# Nanobody mutations against an HxlR family regulator

The target is a bacterial transcriptional regulator of the HxlR family.

Target sequence: MKRLRKTYGCPVELSLDFVGGKWKTVILAWLKEAPHRYNELRARLPDISDKVLTERLKDLEMLGLITKAQAPGQPGVQLYLLTERGESLRPVLDALYAWGADMAHELKVSVGTPRPRQRRRYRQEEPEPA

Starting nanobody, numbered sequentially: EVQLVESGGGLVQAGGSLRLSCAASGFSISTARAYWYRQAPGKEREWVAAILFRDKLAYADSVKGRFTISRDNSKNTVYLQMNSLKPEDTAVYYCNVIPRDSSGIILAYWGQGTQVTVSS

The two are predicted to dock like this:
């Protein structure tokens, strides 16, 4: 479990220890829609590195917000999903989305569906399947 | 033994209705989370509807107002009522059930899929 302080100046500080940073919140936002395999989450977040995604998933697991499930008869297939504690964040995640959408409209910032990563082959992109 | 069996698919004309069933045996669905997914030919599987913790319901935007997920604990069955069907709803529909687990390993069960074909 991520270490928590005994006291906080206000409840928002505690909340940020759980969901602070862009990647943790966005991962949770996708998982509230459905369980995802690692590669499905990776595809949702094309700008995240594998190292960072793995670290954020471990952090979320240690905070008790997500867990893993297996498909019976397919032991290599694991899904990330919200725990009951993670599901309790749904109203918070929905509010962040709504506020962000309003702000994007006000500031004329473009938002949309994550696109596949744009990498050139010679820039150390993974080899294409044979 | 744990099984999920989907049924209720078939051929229907646009504007029609179907009710899919996902019958579980070997565990109680009363505390489980349940999901419906669908997969059209040549496309990735997509989420359709869910029953979450404390029976909170969620739907994909493409089916809101047309589809209803529910469960019947006495029959240990999850349903997907599909109304106002469109050709775009043509897919194999899969249920996914995640039982409440107190043992430390969480298992996600999938059914075999049931075909829904909506003709124009």
């Amino acid at each position: 479990m991520k270490r928590l302080r005994k006291t906080y100046g206000c409840p928002v500080e505690l909340s940020l220890d759980f969901v602070g940073g862009k990647w943790k919140t966005v991962i949770l936002a996708w998982l509230k829609e459905a369980p995802h395999r690692y590669n499905e989450l990776r595809a949702r977040l094309p700008d995240i590195s594998d190292k960072v995604l793995t670290e954020r998933l471990k952090d979320l697991e240690m905070l008790g917000l997500i867990t893993k499930a297996q498909a019976p008869g397919q032991p290599g297939v694991q899904l990330y999903l919200l725990t009951e504690r993670g599901e309790s964040l749904r109203p918070v995640l929905d509010a962040l989305y709504a506020w962000g959408a309003d702000m994007a409209h006000e500031l004329k910032v473009s938002v949309g569906t994550p696109r596949p990563r744009q990498r050139r082959r010679y820039r150390q992109e993974e080899p294409e399947p044979a | 033994e744990v099984q999920l069996v989907e049924s209720g698919g078939g051929l229907v004309q646009a504007g029609g209705s179907l009710r899919l069933s996902c019958a579980a045996s070997g565990f109680s669905i009363s505390t489980a989370r349940a999901y419906w997914y669908r997969q059209a030919p040549g496309k990735e599987r997509e989420w359709v509807a869910a029953i979450l913790f404390r029976d909170k319901l969620a739907y994909a935007d493409s089916v809101k107002g047309r589809f209803t997920i529910s469960r019947d604990n006495s029959k240990n069955t999850v349903y997907l009522q599909m109304n106002s069907l469109k050709p775009e709803d043509t897919a194999v529909y899969y249920c996914n059930v995640i039982p409440r687990d107190s043992s430390g390993i969480i298992l996600a069960y999938w059914g075999q899929g049931t075909q829904v074909t909506v003709s124009s």

Every structure and effect described here comes from calculation, not from experiment.

## CDR2 and the target helix at E87

A58Y is predicted to be beneficial. The CDR2 alanine has no stable contact, whereas tyrosine lies against target E87, R90 and P91. Binder F53 loses its packing, but covering this helix with a broad ring probably outweighs that. This mutant becomes the current lead.

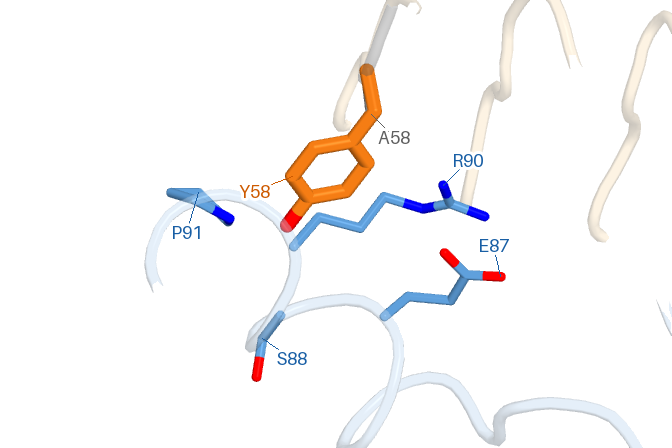
A58Y near target E87, R90 and P91, with the old binder overlaid on the new pose (old side chain gray, new orange, target blue). These views use one predicted model apiece and draw its polar contacts as dashes; the text goes by what most predictions agree on, which may be fewer bonds.

## CDR1 and the surrounding loops

R33P+Y35R+F53M+Y109F underperforms badly in silico. In the lead, binder R33 hydrogen-bonds to the target's L82 backbone, Y35 to target E87, and the backbone of F53 to target E84, while binder Y109 touches target P72. The mutant has no reliable binding mode, and no single mutation can be blamed.

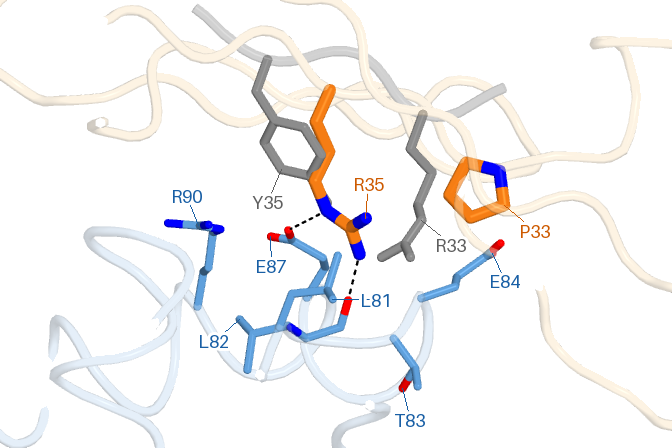
Y35R and R33P with target L81 to E84, E87 and R90.

With R33L+I106S+A108L+Y109W, predicted affinity drops sharply. The model cannot place this binder with confidence. In the lead, CDR3 residues I106 and A108 pair their backbones with target Q70, and I106 covers target T67 and A69. Serine would cover less, though the other mutations could equally be responsible.

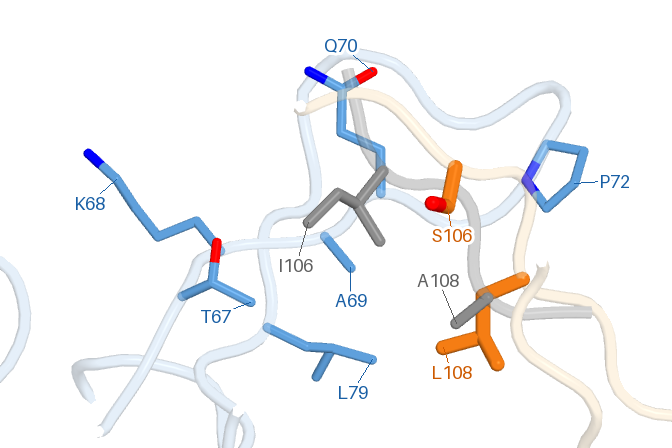
I106S and A108L overlaid on the lead's pose, near target T67 to Q70 and P72.

R33S alone makes binding far less likely, by the model, and leaves no convincing pose. Besides bonding to the target's L82 backbone, the arginine rests on target T83 and E84. Serine is presumably too short to do either job.

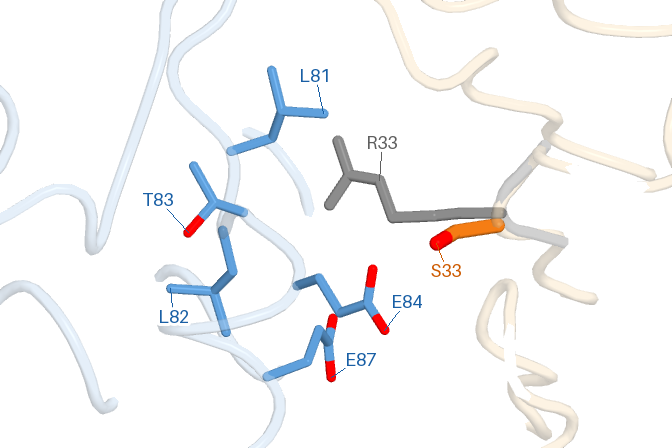
R33S beside target L81 to E84 and E87.

L52Q is predicted to be neutral, so the lead stays. Glutamine lies against target E87 as leucine does, but the pose shifts. Binder F53 regains packing on target T83 and E84 while binder R33 loses it, and the exchanges appear to cancel.

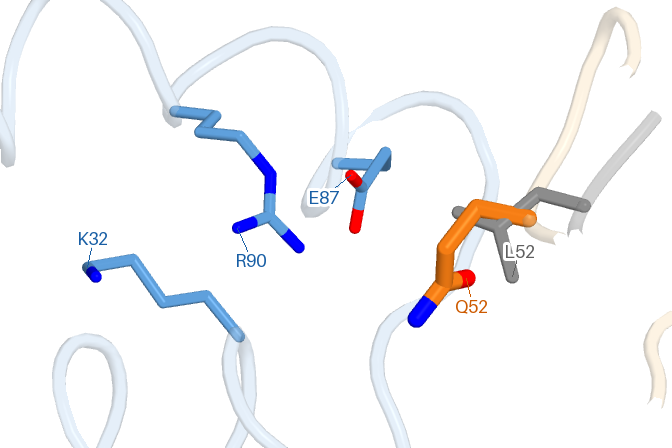
L52Q near target K32, E87 and R90, with the old binder overlaid on the new pose.

## CDR3 along the target strand, with CDR1 and CDR2

Y109W makes the modelled interaction much weaker. Tyrosine sits against target P72, a typical pairing of an aromatic ring with proline. With tryptophan no dependable pose emerges, perhaps because the larger ring does not fit.

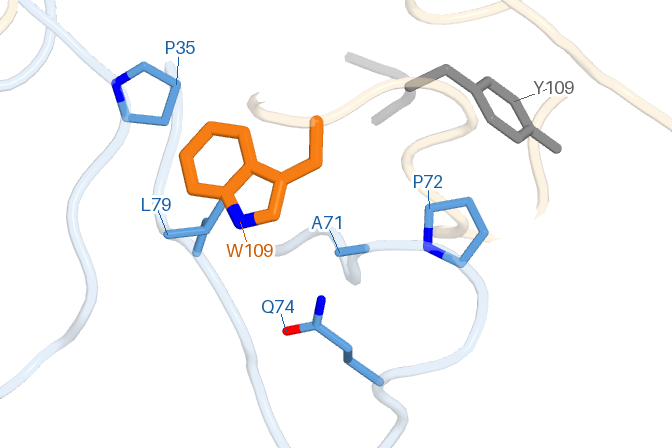
Y109W overlaid on the lead's pose, near target P35, A71 and P72.

F53Q+L107F outperforms the lead in silico and replaces it. Binder Q53 keeps the backbone hydrogen bond to target E84 and adds packing there, while binder F107 touches target P72 as well as Q70. Either gain could account for the improvement.

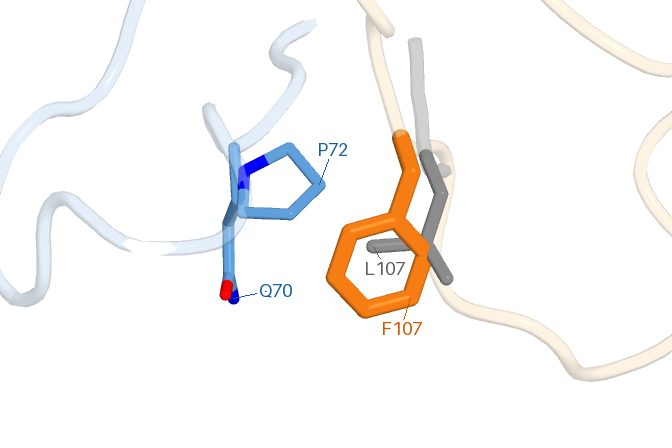
L107F with target Q70 and P72.

For I106K+F107H, predicted affinity decreases steeply, and the binder has no well-defined placement. Both original side chains are hydrophobic, covering target T67 and A69 on one hand and Q70 and P72 on the other. Charged or polar replacements may suit these surfaces poorly.

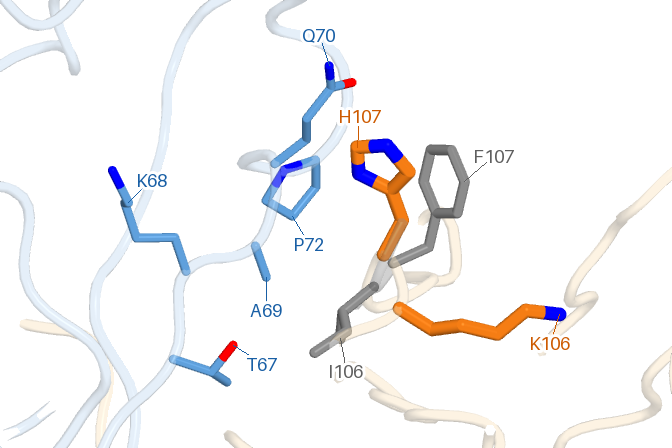
I106K and F107H near target T67 to Q70 and P72.

R33L+F107Y is predicted to be strongly deleterious, with no trustworthy complex. Leucine's side chain cannot reproduce the hydrogen bond from binder R33 to target L82. That makes it a plausible culprit, although the hydroxyl added near target Q70 and P72 is not tested separately.

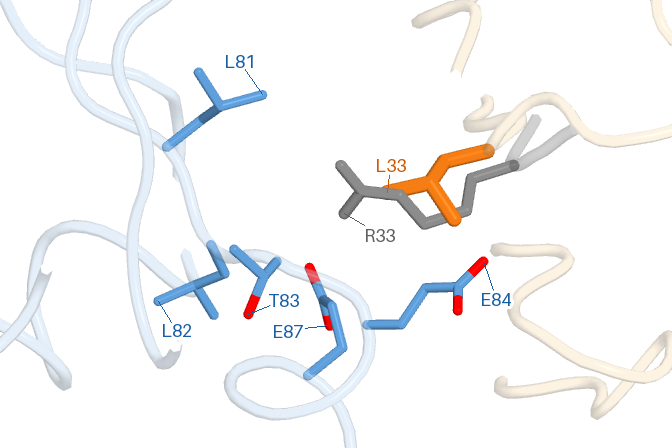
R33L beside target L81 to E84 and E87.

With D55G+P99V, predicted affinity increases, giving a new lead. Neither position, in CDR2 and CDR3 respectively, touches the target steadily before or after, and binder Q53 even loses its packing on target E84. The contacts do not explain this gain; altered loop flexibility is one possibility.

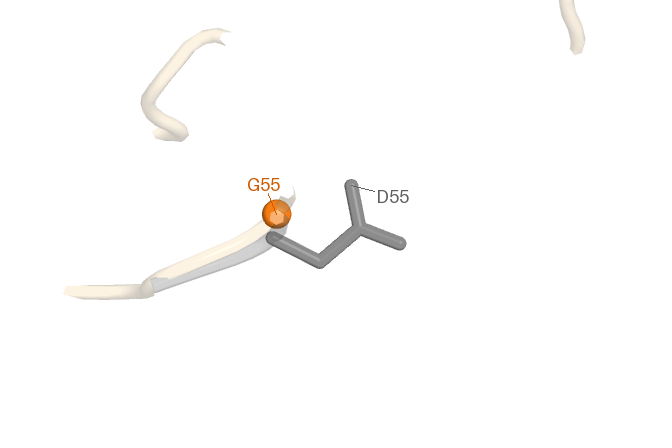
D55G, with no target residue close enough to draw.

R33H+Y58D+I106K+A108K is much less likely to bind, by the model, which finds no credible pose. Binder R33, which now also forms a salt bridge with target E87, is lost. Aspartate replaces the ring lying on that same acidic residue, and lysines enter the segment paired with target Q70. Any of these could hurt.

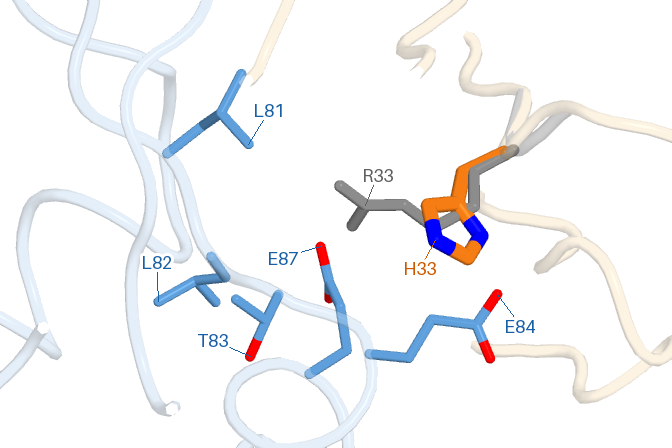
R33H overlaid on the lead's pose, near target L81 to E84 and E87.

Q53S+I106L leaves predicted affinity about unchanged and is not kept. Binder S53 adds a hydrogen bond to target E84. Binder L106 retains target A69 and the backbone pairing with Q70 but loses T67. The salt bridge from binder R33 and the contact of binder I98 with target L81 also disappear, so gains and losses may balance.

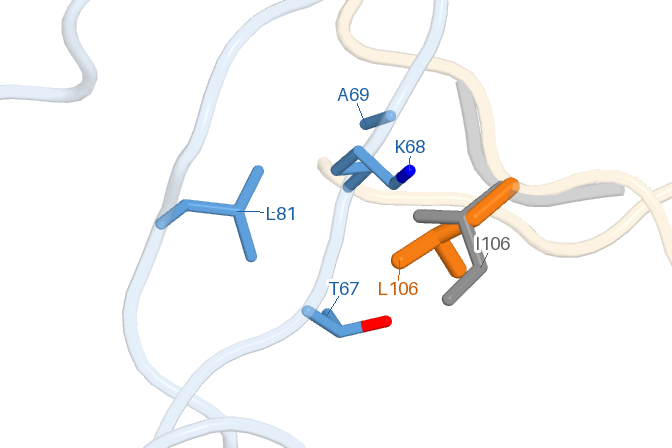
I106L with target T67, K68, A69 and L81.

F107L performs on a par with the lead in silico, so the lead stands. Leucine still touches target P72, though it gives up Q70, and binder I106 loses target T67. An aromatic ring seems unnecessary here, which hints that F53Q contributed the earlier gain.

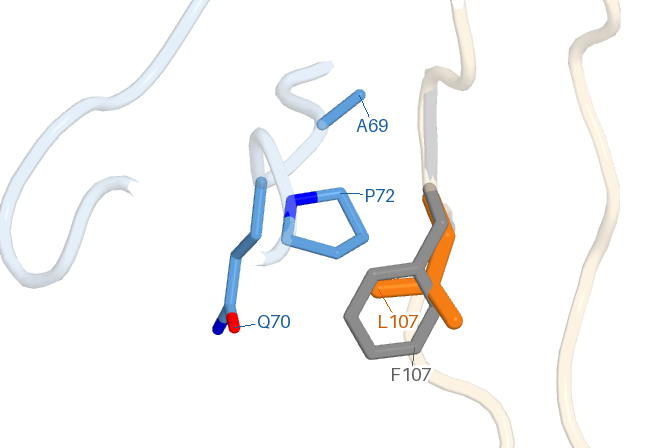
F107L near target A69, Q70 and P72.

## The target patch from L81 to E87

With A32G+R33Y+L57T+F107L, the modelled interaction gets stronger, and this mutant takes over as the lead. Binder Y33 preserves the hydrogen bond to the target's L82 backbone and the packing on T83 and E84, and now packs against L82 too. The salt bridge to target E87 is gone, suggesting that reach and hydrogen bonding matter more than charge.

Binder positions 32 and 57 make no stable contact before or after, and L107 keeps only target P72. Since F107L alone is neutral, the gain probably lies among the other mutations, but R33Y is not isolated.

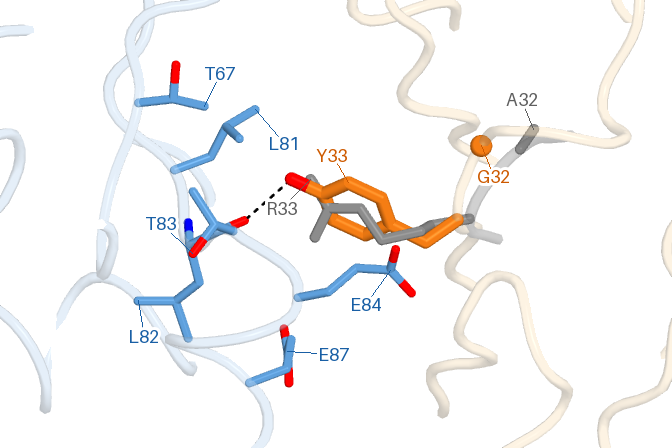
R33Y and A32G near target T67, L81 to E84 and E87.

I98M+Y109N underperforms by a wide margin in silico and yields no reliable pose. In the lead, binder I98 touches target L81 and binder Y109 touches target P72. A flexible methionine and a small polar asparagine may fill those spots poorly, though their effects cannot be separated.

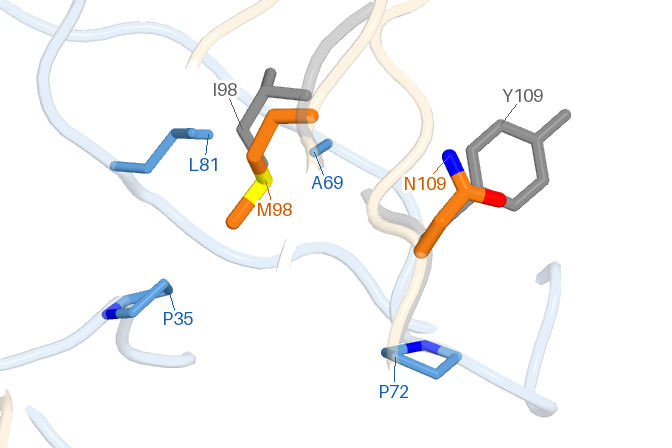
I98M and Y109N with target P35, A69, P72 and L81.

L52F is predicted to be highly deleterious, despite retaining a pose. Phenylalanine adds target T83 to leucine's contacts with E84 and E87. However, binder Y33 trades its packing on target L82, T83 and E84 for L81, and binder D61 approaches the like-charged target D94. The ring probably crowds Y33 out of its position.

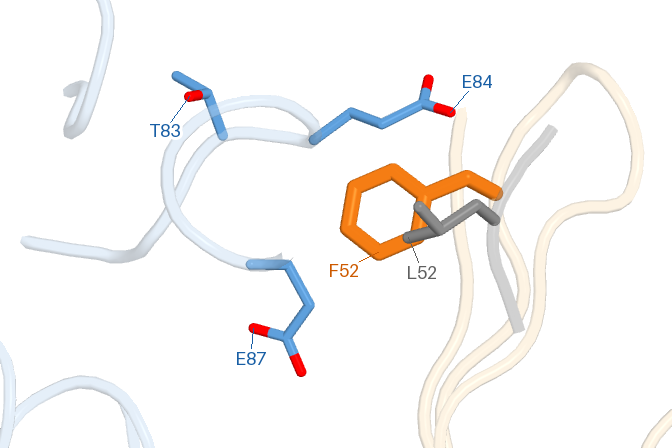
L52F with target T83, E84 and E87.

## The whole interface

The best design overall carries A32G+R33Y+F53Q+D55G+L57T+A58Y+P99V, with position 107 back at leucine. It far outperforms the starting nanobody in silico, and its interface is predicted with confidence.

Final sequence: EVQLVESGGGLVQAGGSLRLSCAASGFSISTGYAYWYRQAPGKEREWVAAILQRGKTYYADSVKGRFTISRDNSKNTVYLQMNSLKPEDTAVYYCNVIVRDSSGIILAYWGQGTQVTVSS

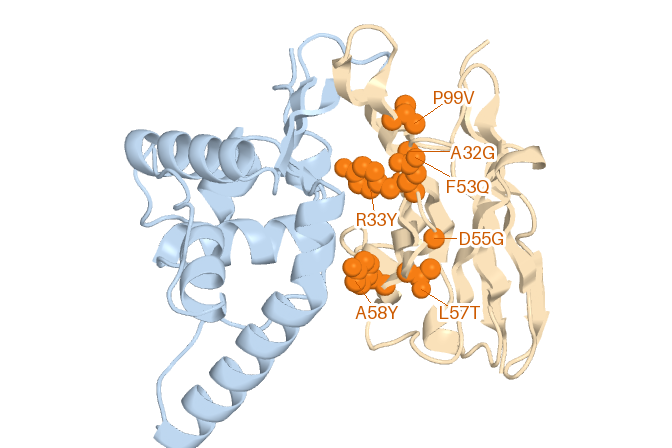
The final complex, with the target pale blue, the binder pale orange and side chains differing from the start as orange spheres.

Against this target, the predictions favor a large hydrogen-bonding side chain at binder position 33, tyrosine or arginine, that reaches the target's L82 backbone and covers T83 and E84. Along the adjoining helix, they favor binder Y58 over target E87, R90 and P91, with binder Y35 bonding to E87. Binder position 52 suits a medium-sized residue such as leucine or glutamine, and 53 accepts glutamine or serine.

In CDR3, the favored arrangement pairs the backbones of 106 and 108 with target Q70. It has an aliphatic residue at 106, leucine or phenylalanine at 107, Y109 against target P72, and I98 against target L81. The framework adds contacts with target E33, A34, P35, R44 and R90, none of them probed by mutation.

The clearest things to avoid, by the model, are serine at binder position 33 and extra bulk at 52 or 109. Polar or charged residues at 106 to 108 also look unfavorable, although they appear only in combination with other mutations.